# Capping an exposed strand: a minibinder on an Lrp/AsnC family regulator

## The two partners

The target is an Lrp/AsnC family transcriptional regulator from *Yoonia maritima*, possibly a single domain of it. The binder is a 66-residue minibinder.

Target sequence: MLDDVDRRILRLLQADPAQPVPELASATGMTAARVTRRLDRLRADGVLMPSQAVIDWRALGFTVEVSLRVTLDKTVPRAFDDFLSAARQVRAVIEIQTFLGRVDVRLSLIARDLPDYQRIYREEILTLPHIADIEALMTVARLKYDESLPL

Starting binder sequence: GRRRRRRRRIIVYLVMRRNLKTGAASMSLRVEDDDDDDDEEAIAALLRRGQAIVEENLEILLGMFN

A model of the two together, with the target as the first chain:
Amino acid sequence: MLDDVDRRILRLLQADPAQPVPELASATGMTAARVTRRLDRLRADGVLMPSQAVIDWRALGFTVEVSLRVTLDKTVPRAFDDFLSAARQVRAVIEIQTFLGRVDVRLSLIARDLPDYQRIYREEILTLPHIADIEALMTVARLKYDESLPL
Amino acid sequence: GRRRRRRRRIIVYLVMRRNLKTGAASMSLRVEDDDDDDDEEAIAALLRRGQAIVEENLEILLGMFN
């Protein structure tokens, strides 16, 4: 169970994930050793997940973002394994999620432009094994707001 | 009281569906909005922006069904 100190550390990290232990210690009025032990426990408990850099792939020249929702032919015994094995080889696919509902697999895909996406879709996605149904959600416009987790 | 909200997004998707067993296919726009109270003018403007992008690229988009 998280206590008030744990929540305070998490709020500070949510605001600035790159904060080093000395800054967290100063902000919380605790020793660096105490903060470190708290962080280690939060990581061990799975509350604090590993940090990852968020890379703006649009700055790298990718302008097309697509979420693919795939339903597989479940009459094929190895459909899931065959599909995942092949999908992992598609360079444009940056994330794969699996589900137990109507949608079996979600693929996150990036491409440089629409002609590039058309080529990838036709040559690398539709050729994946055992697809029964595919729904592509391409982001064409977005508006975002700022908010924080309820801590 | 009102709860705090995380970063909110309004997204316009071009949805392209294809059933490979029946050959059925469709293309439509869909708005995903995390908050029903969001500004209707902002949603409409975002939808118009999405429509313009689809229109500008319609030939390529339709080609994905061939």
């Amino acid at each position: 169970m998280l206590d008030d100190v744990d929540r305070r550390i998490l709020r500070l990290l949510q605001a600035d994930p790159a904060q080093p232990v000395p800054e967290l210690a100063s902000a919380t009025g605790m020793t660096a050793a105490r903060v470190t032990r708290r962080l280690d426990r939060l990581r061990a408990d799975g509350v604090l997940m590993p940090s990852q850099a968020v890379i703006d792939w649009r700055a790298l020249g990718f302008t097309v973002e697509v979420s693919l929702r795939v339903t597989l032919d479940k009459t094929v015994p190895r459909a899931f394994d065959d599909f995942l094995s092949a999908a992992r080889q598609v360079r444009a696919v940056i994330e794969i999620q699996t589900f137990l509902g109507r949608v079996d697999v979600r693929l996150s895909l990036i491409a440089r432009d629409l002609p590039d996406y058309q080529r990838i879709y036709r040559e690398e996605i539709l050729t994946l094994p055992h697809i029964a149904d595919i729904e592509a959600l391409m982001t064409v416009a977005r508006l975002k707001y700022d908010e924080s987790l309820p801590l | 009281g009102r709860r705090r909200r995380r970063r909110r997004r309004i997204i316009v998707y071009l949805v392209m569906r294809r059933n490979l067993k029946t050959g059925a296919a469709s293309m439509s726009l869909r708005v995903e909005d995390d908050d029903d109270d969001d500004d209707e003018e902002a949603i409409a403007a975002l939808l118009r922006r999405g429509q313009a992008i689809v229109e500008e690229n319609l030939e390529i988009l339709l080609g994905m069904f061939n």

Structures and outcomes alike were computed, not measured, so every effect described here is a plausible but untested prediction.

## The site

The target offered a strand running from A132 to D146, flanked by a helix that includes L114, P115, Y117, Q118 and Y121. The binder's first strand, R8 to N19, lay antiparallel to the target strand, and alternate residues (R8, I10, V12, L14, M16, R18) formed backbone hydrogen bonds with it. The binder's long helix added L46 over A141, R142 and L143, I53 over V140, and N57, I60, L61 and M64 near the target helix. Charge was mixed: D73, D133, E135, D146 and E147 are acidic, while R69, R142 and K144 are basic.

Each design below was made from the parent sequence, meaning the best design up to that point.

## The helix end and the outer strand

The first design carried R4->S/M64->S. It was predicted to weaken binding, and the parent sequence was kept. R4, in the binder's leading loop, had no steady target contact before or after. M64, near the end of the helix, had rested against the target's Y117, Q118 and Y121. S64 exchanged that for hydrogen bonds to Q118, through both its backbone and its side chain. Probably the small, polar serine could not replace methionine's nonpolar contact with the two tyrosines.

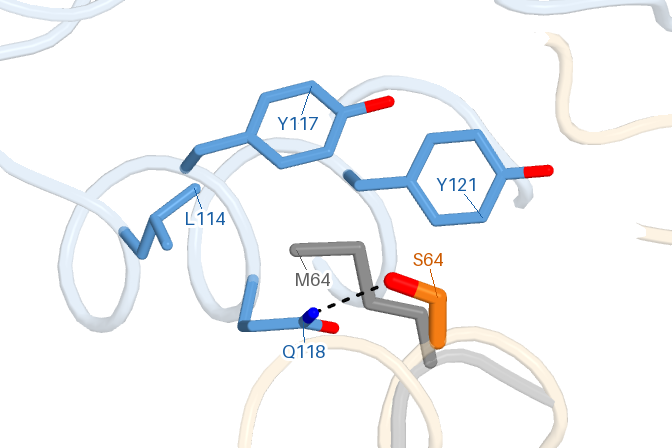
M64->S on the binder helix, with the old side chain in gray, the new one in orange, and target residues L114, Y117, Q118 and Y121 in blue. Each close-up shows one of several predicted models, with close polar atoms joined by dashes; the text follows the consensus of the predictions, so the two can differ.

The next design combined I10->M/N19->Y/K21->R/R30->I. It was predicted to be very harmful and was dropped. In the parent sequence, I10 paired with and covered L143, N19 hydrogen-bonded to D133, K21 formed a salt bridge with D73, and R30 sat near the like-charged R69. The model settled on no trustworthy arrangement for the edited binder, so its contacts cannot be read and no single edit can be blamed.

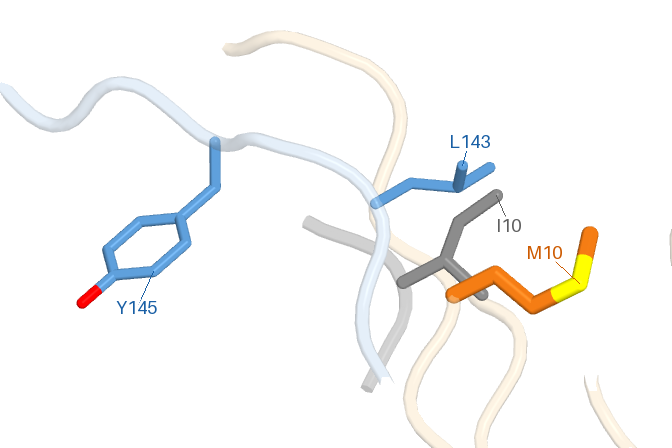
I10->M on the binder's first strand, with target residues L143 and Y145.

I11->T/I53->V followed. Predicted affinity was higher, and both edits were carried forward. On the strand, I11 had touched T139; T11 instead hydrogen-bonded to R142. On the helix, V53 kept the contact with V140. Elsewhere, R6 lost its contact with E147 and I10 its side-chain contact with L143. A polar side chain may suit the neighborhood of R142 better than isoleucine did, though the two edits were not separated.

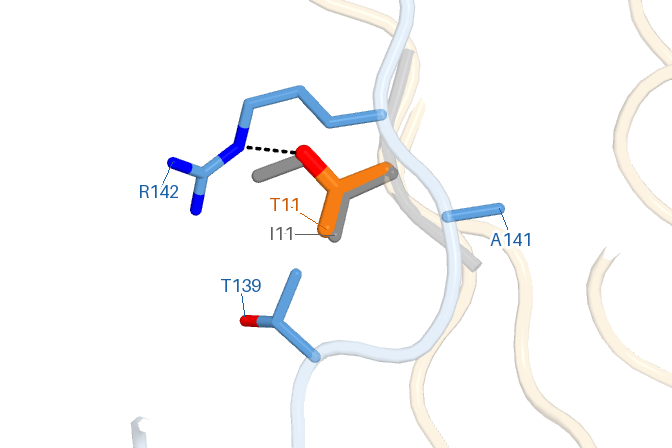
I11->T on the binder's first strand, with target residues T139, A141 and R142.

Next came L14->F/R18->D, both on the first strand. The pair was predicted to diminish binding and was not kept. F14 held the backbone pairing with M138 but lost side-chain contact with it, and D18 still paired with I134. Around them, I60 let go of Q118 and M64 of Y121, while L61 gained M138. One possible reason is that D18 brought negative charge to a stretch already containing the target's D133 and E135.

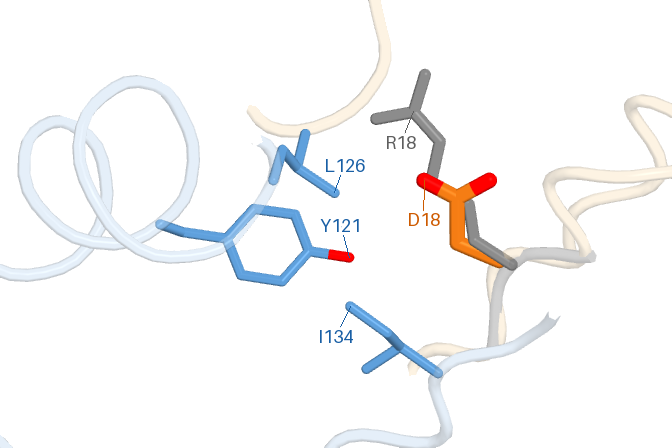
R18->D on the binder's first strand, with target residues Y121, L126 and I134.

## The strand's far end, near Y121 and L126

I10->V/T11->S/L20->N/I60->M was tried next. It was predicted to weaken binding greatly, so the parent sequence stood. Three of the edits changed little that could be seen: V10 still paired with L143, S11 still hydrogen-bonded to R142, and M60 still covered L114, P115 and Q118. L20, in the loop after the strand, had sat against I131. N20 kept the backbone pairing with A132, but its side chain now hydrogen-bonded to the backbone of I131. A polar group in a greasy spot may have contributed, but the contacts do not account for so large a drop.

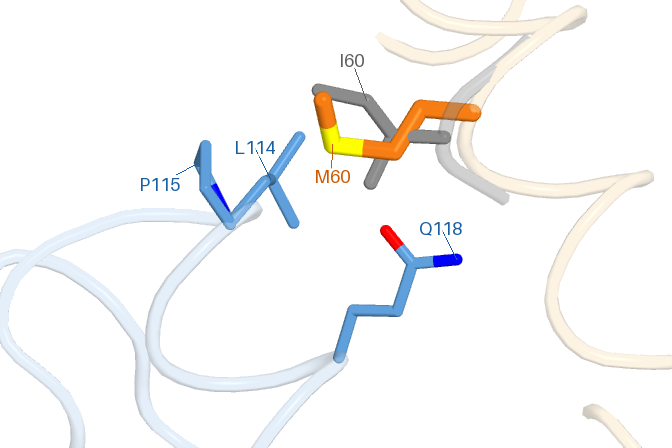
I60->M on the binder helix, with target residues L114, P115 and Q118.

The following design carried R4->S/R18->W/L46->A/V53->T. Predicted affinity was far lower, and none of the edits was retained. W18 gained contact with Y121 and L126 while keeping its pairing with I134, and T53 added a hydrogen bond to the backbone of V140. S4 only grazed L149. Against these gains, A46 kept L143 but lost A141 and R142, and N19 lost its hydrogen bond to D133. Alanine's small size plausibly left part of the helix contact empty, but the share of each edit is unknown.

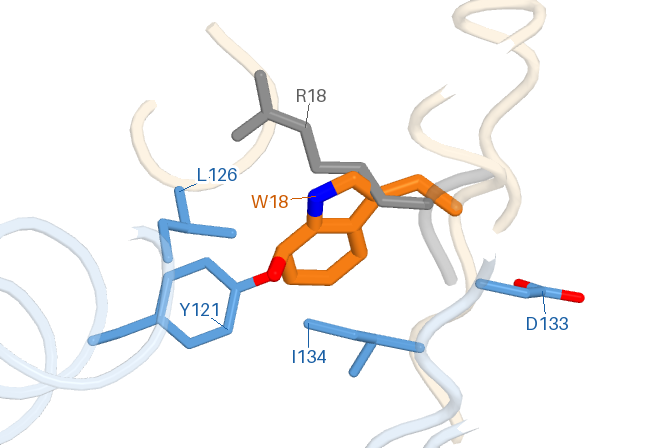
R18->W on the binder's first strand, with target residues Y121, L126, D133 and I134.

R18->Q/R30->L came next. This design was predicted to strengthen binding and became the parent sequence. Q18 preserved the backbone pairing with I134. R30, on the binder's second strand, had made a salt bridge with E135 but also sat close to the like-charged R69; L30 gave up both and lightly touched L137. I10 regained L143, L20 reached L126, and I60 gained a backbone hydrogen bond to Q118. Relief from the repulsion at R69 may have outweighed the lost salt bridge, though the edits were not tested apart.

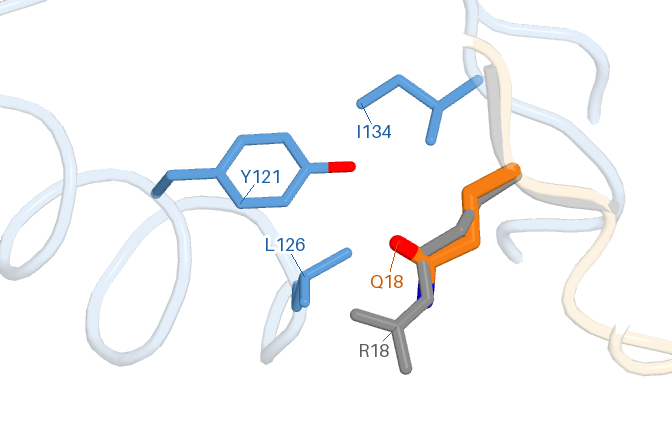
R18->Q on the binder's first strand, with target residues Y121, L126 and I134.

Another design joined R6->Y/L20->P/L46->V/R49->F. It was predicted to be harmful, and the parent sequence remained. Y6 gained a backbone pairing with E147 and contact with L149, and F49 settled against A141. V46 kept A141 and L143 but not R142. P20 still touched I131 but lost L126 and the backbone pairing with A132. Proline lacks a backbone N–H and so suits strand pairing poorly, which may explain part of the loss.

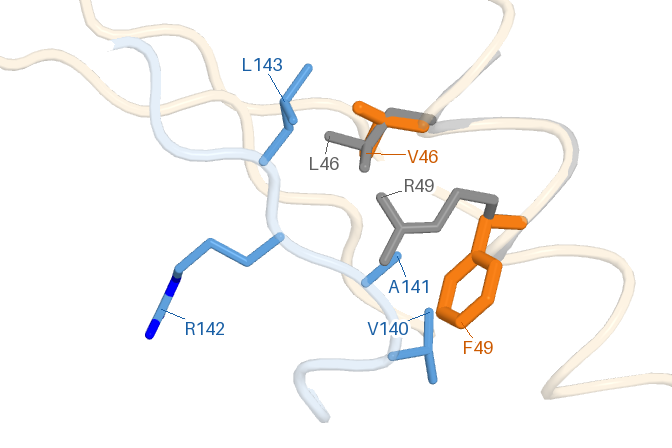
L46->V and R49->F on the binder helix, with target residues V140, A141, R142 and L143.

## The strand's start and the helix face

R9->E/D38->P/A42->L/L46->V was the next combination. It was predicted to boost binding, and all four edits were carried forward. R9, early in the strand, had faced the like-charged R142 and K144; E9 formed a salt bridge with R142 and stayed against both. On the helix, L42 covered L143 and Y145, where A42 had only grazed L143, and V46 kept A141, R142 and L143. P38, in a loop, made no steady contact. Turning repulsion into attraction at position 9 is a likely contributor, but the edits arrived together.

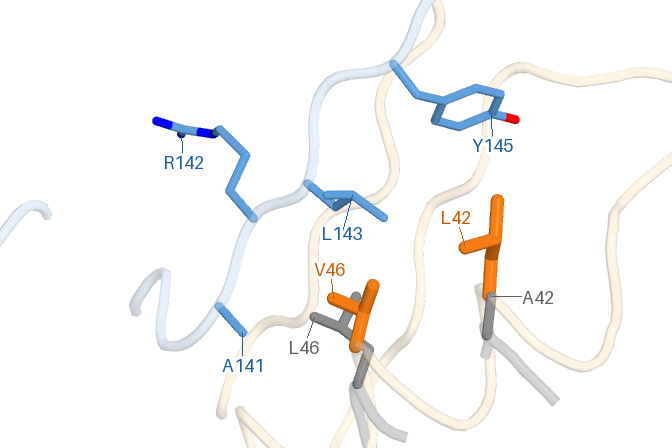
L46->V and A42->L on the binder helix, with target residues A141, R142, L143 and Y145.

The design after that carried R4->N/I60->E. Predicted affinity was lower, and neither edit was kept. N4 lost a slight contact with L149. E60, on the helix, still lay against L114 and P115 but lost Q118, and N66 lost its backbone hydrogen bond to R122. M16 gained contacts with A136 and M138. A charged side chain is probably a poor match for the nonpolar L114 and P115.

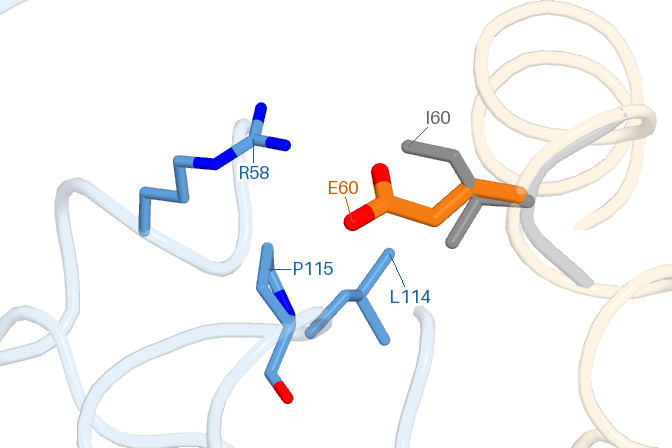
I60->E on the binder helix, with target residues R58, L114 and P115.

I10->M/N66->Y was tested next. It was predicted to weaken binding and was set aside. M10 kept both the backbone pairing with L143 and the contact with Y145. Y66, at the chain's end, lost the backbone hydrogen bond to R122 and merely brushed it. V46 also lost L143, and L61 lost M138, although N19 gained a hydrogen bond to D133. The lost bond at R122 may matter, but the contacts do not show whether M10 did harm too.

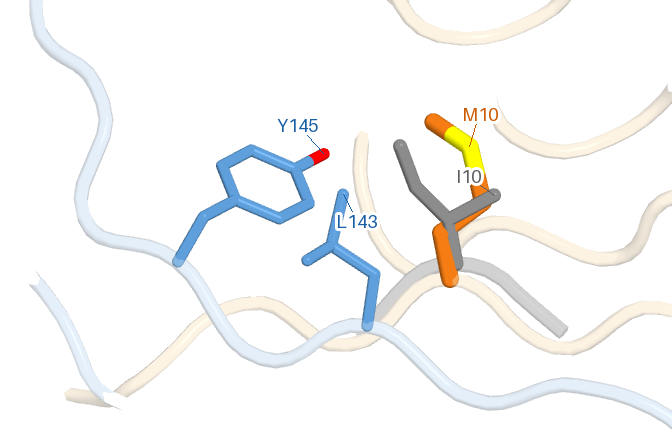
I10->M on the binder's first strand, with target residues L143 and Y145.

## Along the strand and back to the helix

Four strand edits came together in V12->M/Y13->V/R17->H/Q18->I. The design was predicted to be severely harmful and was rejected. M12 kept its backbone pairing but lost side-chain contact with A141. V13 held only L137, where Y13 had also covered M138 and T139. H17 replaced a salt bridge with D133 by a hydrogen bond, and I18 lost the hydrogen bond to Y121, though it still touched that residue. Valine's smaller size likely explains the lost coverage at position 13, but not necessarily the whole drop.

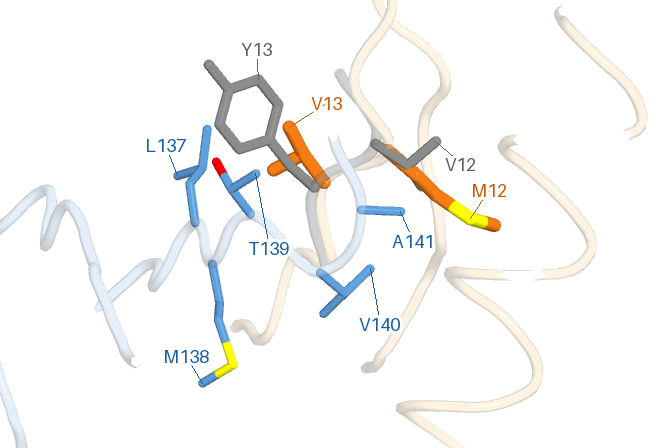
V12->M and Y13->V on the binder's first strand, with target residues L137, M138, T139, V140 and A141.

K21->V/L42->M came next. Predicted binding was essentially unchanged, and the parent sequence was kept. V21 stayed against A132 but gave up the salt bridge with D73. M42 still covered L143 and Y145, as expected of another flexible, nonpolar side chain. Why losing the salt bridge carried no visible cost is not clear from the contacts.

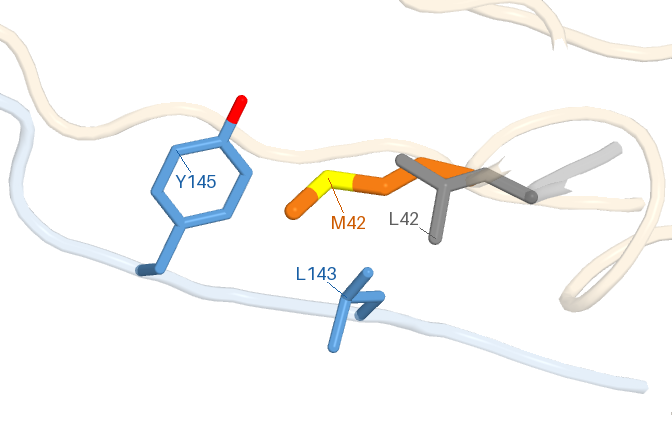
L42->M on the binder helix, with target residues L143 and Y145.

The next design changed only the helix: V46->A/V53->I/E59->D/M64->S. It was predicted to diminish binding and was discarded. A46 kept L143 but lost A141 and R142, while S64 only grazed Y117, Q118 and Y121. I53 still covered V140, and position 59 had no steady contact either way. E9 gained a salt bridge with K144, yet L42 lost L143. The smaller side chains at 46 and 64 probably left too little nonpolar contact.

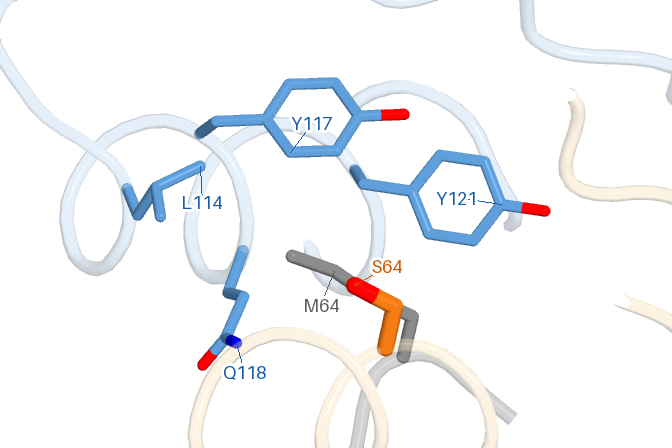
M64->S on the binder helix, with target residues L114, Y117, Q118 and Y121.

Y13->F/L20->H followed. Predicted affinity was lower, and the parent sequence stood. F13 kept L137, M138 and T139, so its contacts reveal no fault. H20 kept the backbone pairing with A132 but lost L126 and I131, and neighboring K21 lost its salt bridge with D73. The more polar histidine was probably less at home beside those two nonpolar residues.

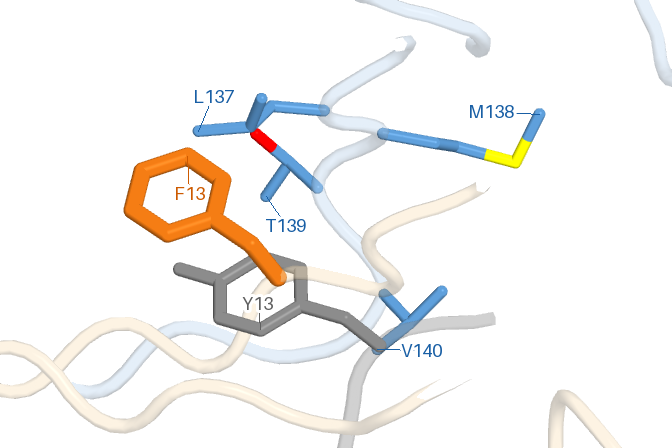
Y13->F on the binder's first strand, with target residues L137, M138, T139 and V140.

G1->S/M64->T was then tried. It was predicted to be harmless but no improvement, so neither edit was adopted. Position 1 had no steady contact before or after. T64 still touched Y117, Q118 and Y121, and G63 gained a backbone hydrogen bond to Q118. Threonine's methyl group may let it keep enough nonpolar contact here.

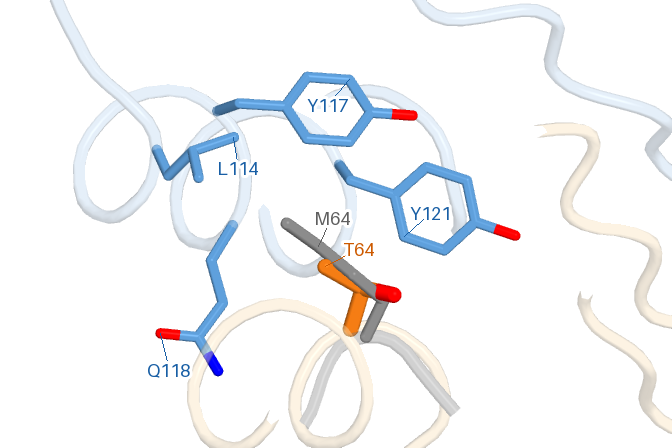
M64->T on the binder helix, with target residues L114, Y117, Q118 and Y121.

## The finished complex

The best design overall was the one that introduced R9->E/D38->P/A42->L/L46->V, on top of I11->T/I53->V and R18->Q/R30->L. Its predicted affinity was far higher than the starting design's, and its modelled interface was confident.

Final binder sequence: GRRRRRRREITVYLVMRQNLKTGAASMSLLVEDDDDDPDEELIAAVLRRGQAVVEENLEILLGMFN

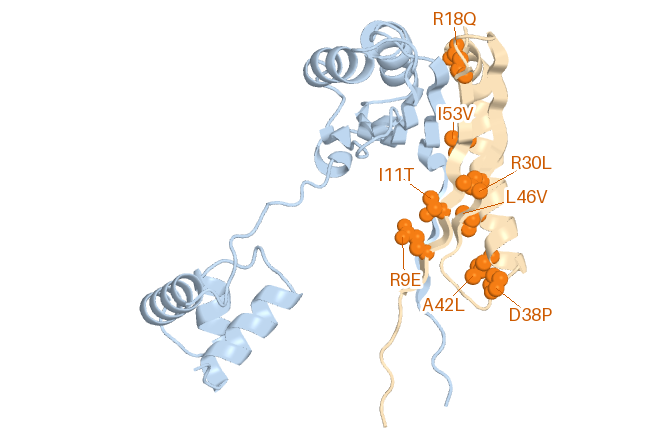
The whole final complex, with the target in pale blue, the binder in pale orange, and side chains that differ from the starting design as orange spheres.

## What this target wants from a binder

The predictions favor a strand that pairs with A132 to Y145 and a helix that covers its nonpolar face. On the strand, they favor keeping I10 and Y13, since every design that changed either fared worse, though always alongside other edits. Position 9 appears to suit an acid facing R142 and K144, and position 11 a small hydroxyl side chain near R142. At 18, glutamine was the only replacement found in an improved design; aspartate, tryptophan and isoleucine all appeared in weaker ones. Position 20 seems to need leucine against L126 and I131, as asparagine, proline and histidine each came with a loss. The salt bridge from K21 to D73 looks dispensable.

On the helix, leucine or methionine suits 42, and valine suits 46, where alanine lost contact both times. Position 53 accepts valine over V140. Isoleucine at 60 fits L114 and P115, where a charge is best avoided. At 64, methionine or threonine looks acceptable beside Y117 and Y121, while serine appeared only in weaker designs. Because most edits were tested in groups, these are leanings, not rules.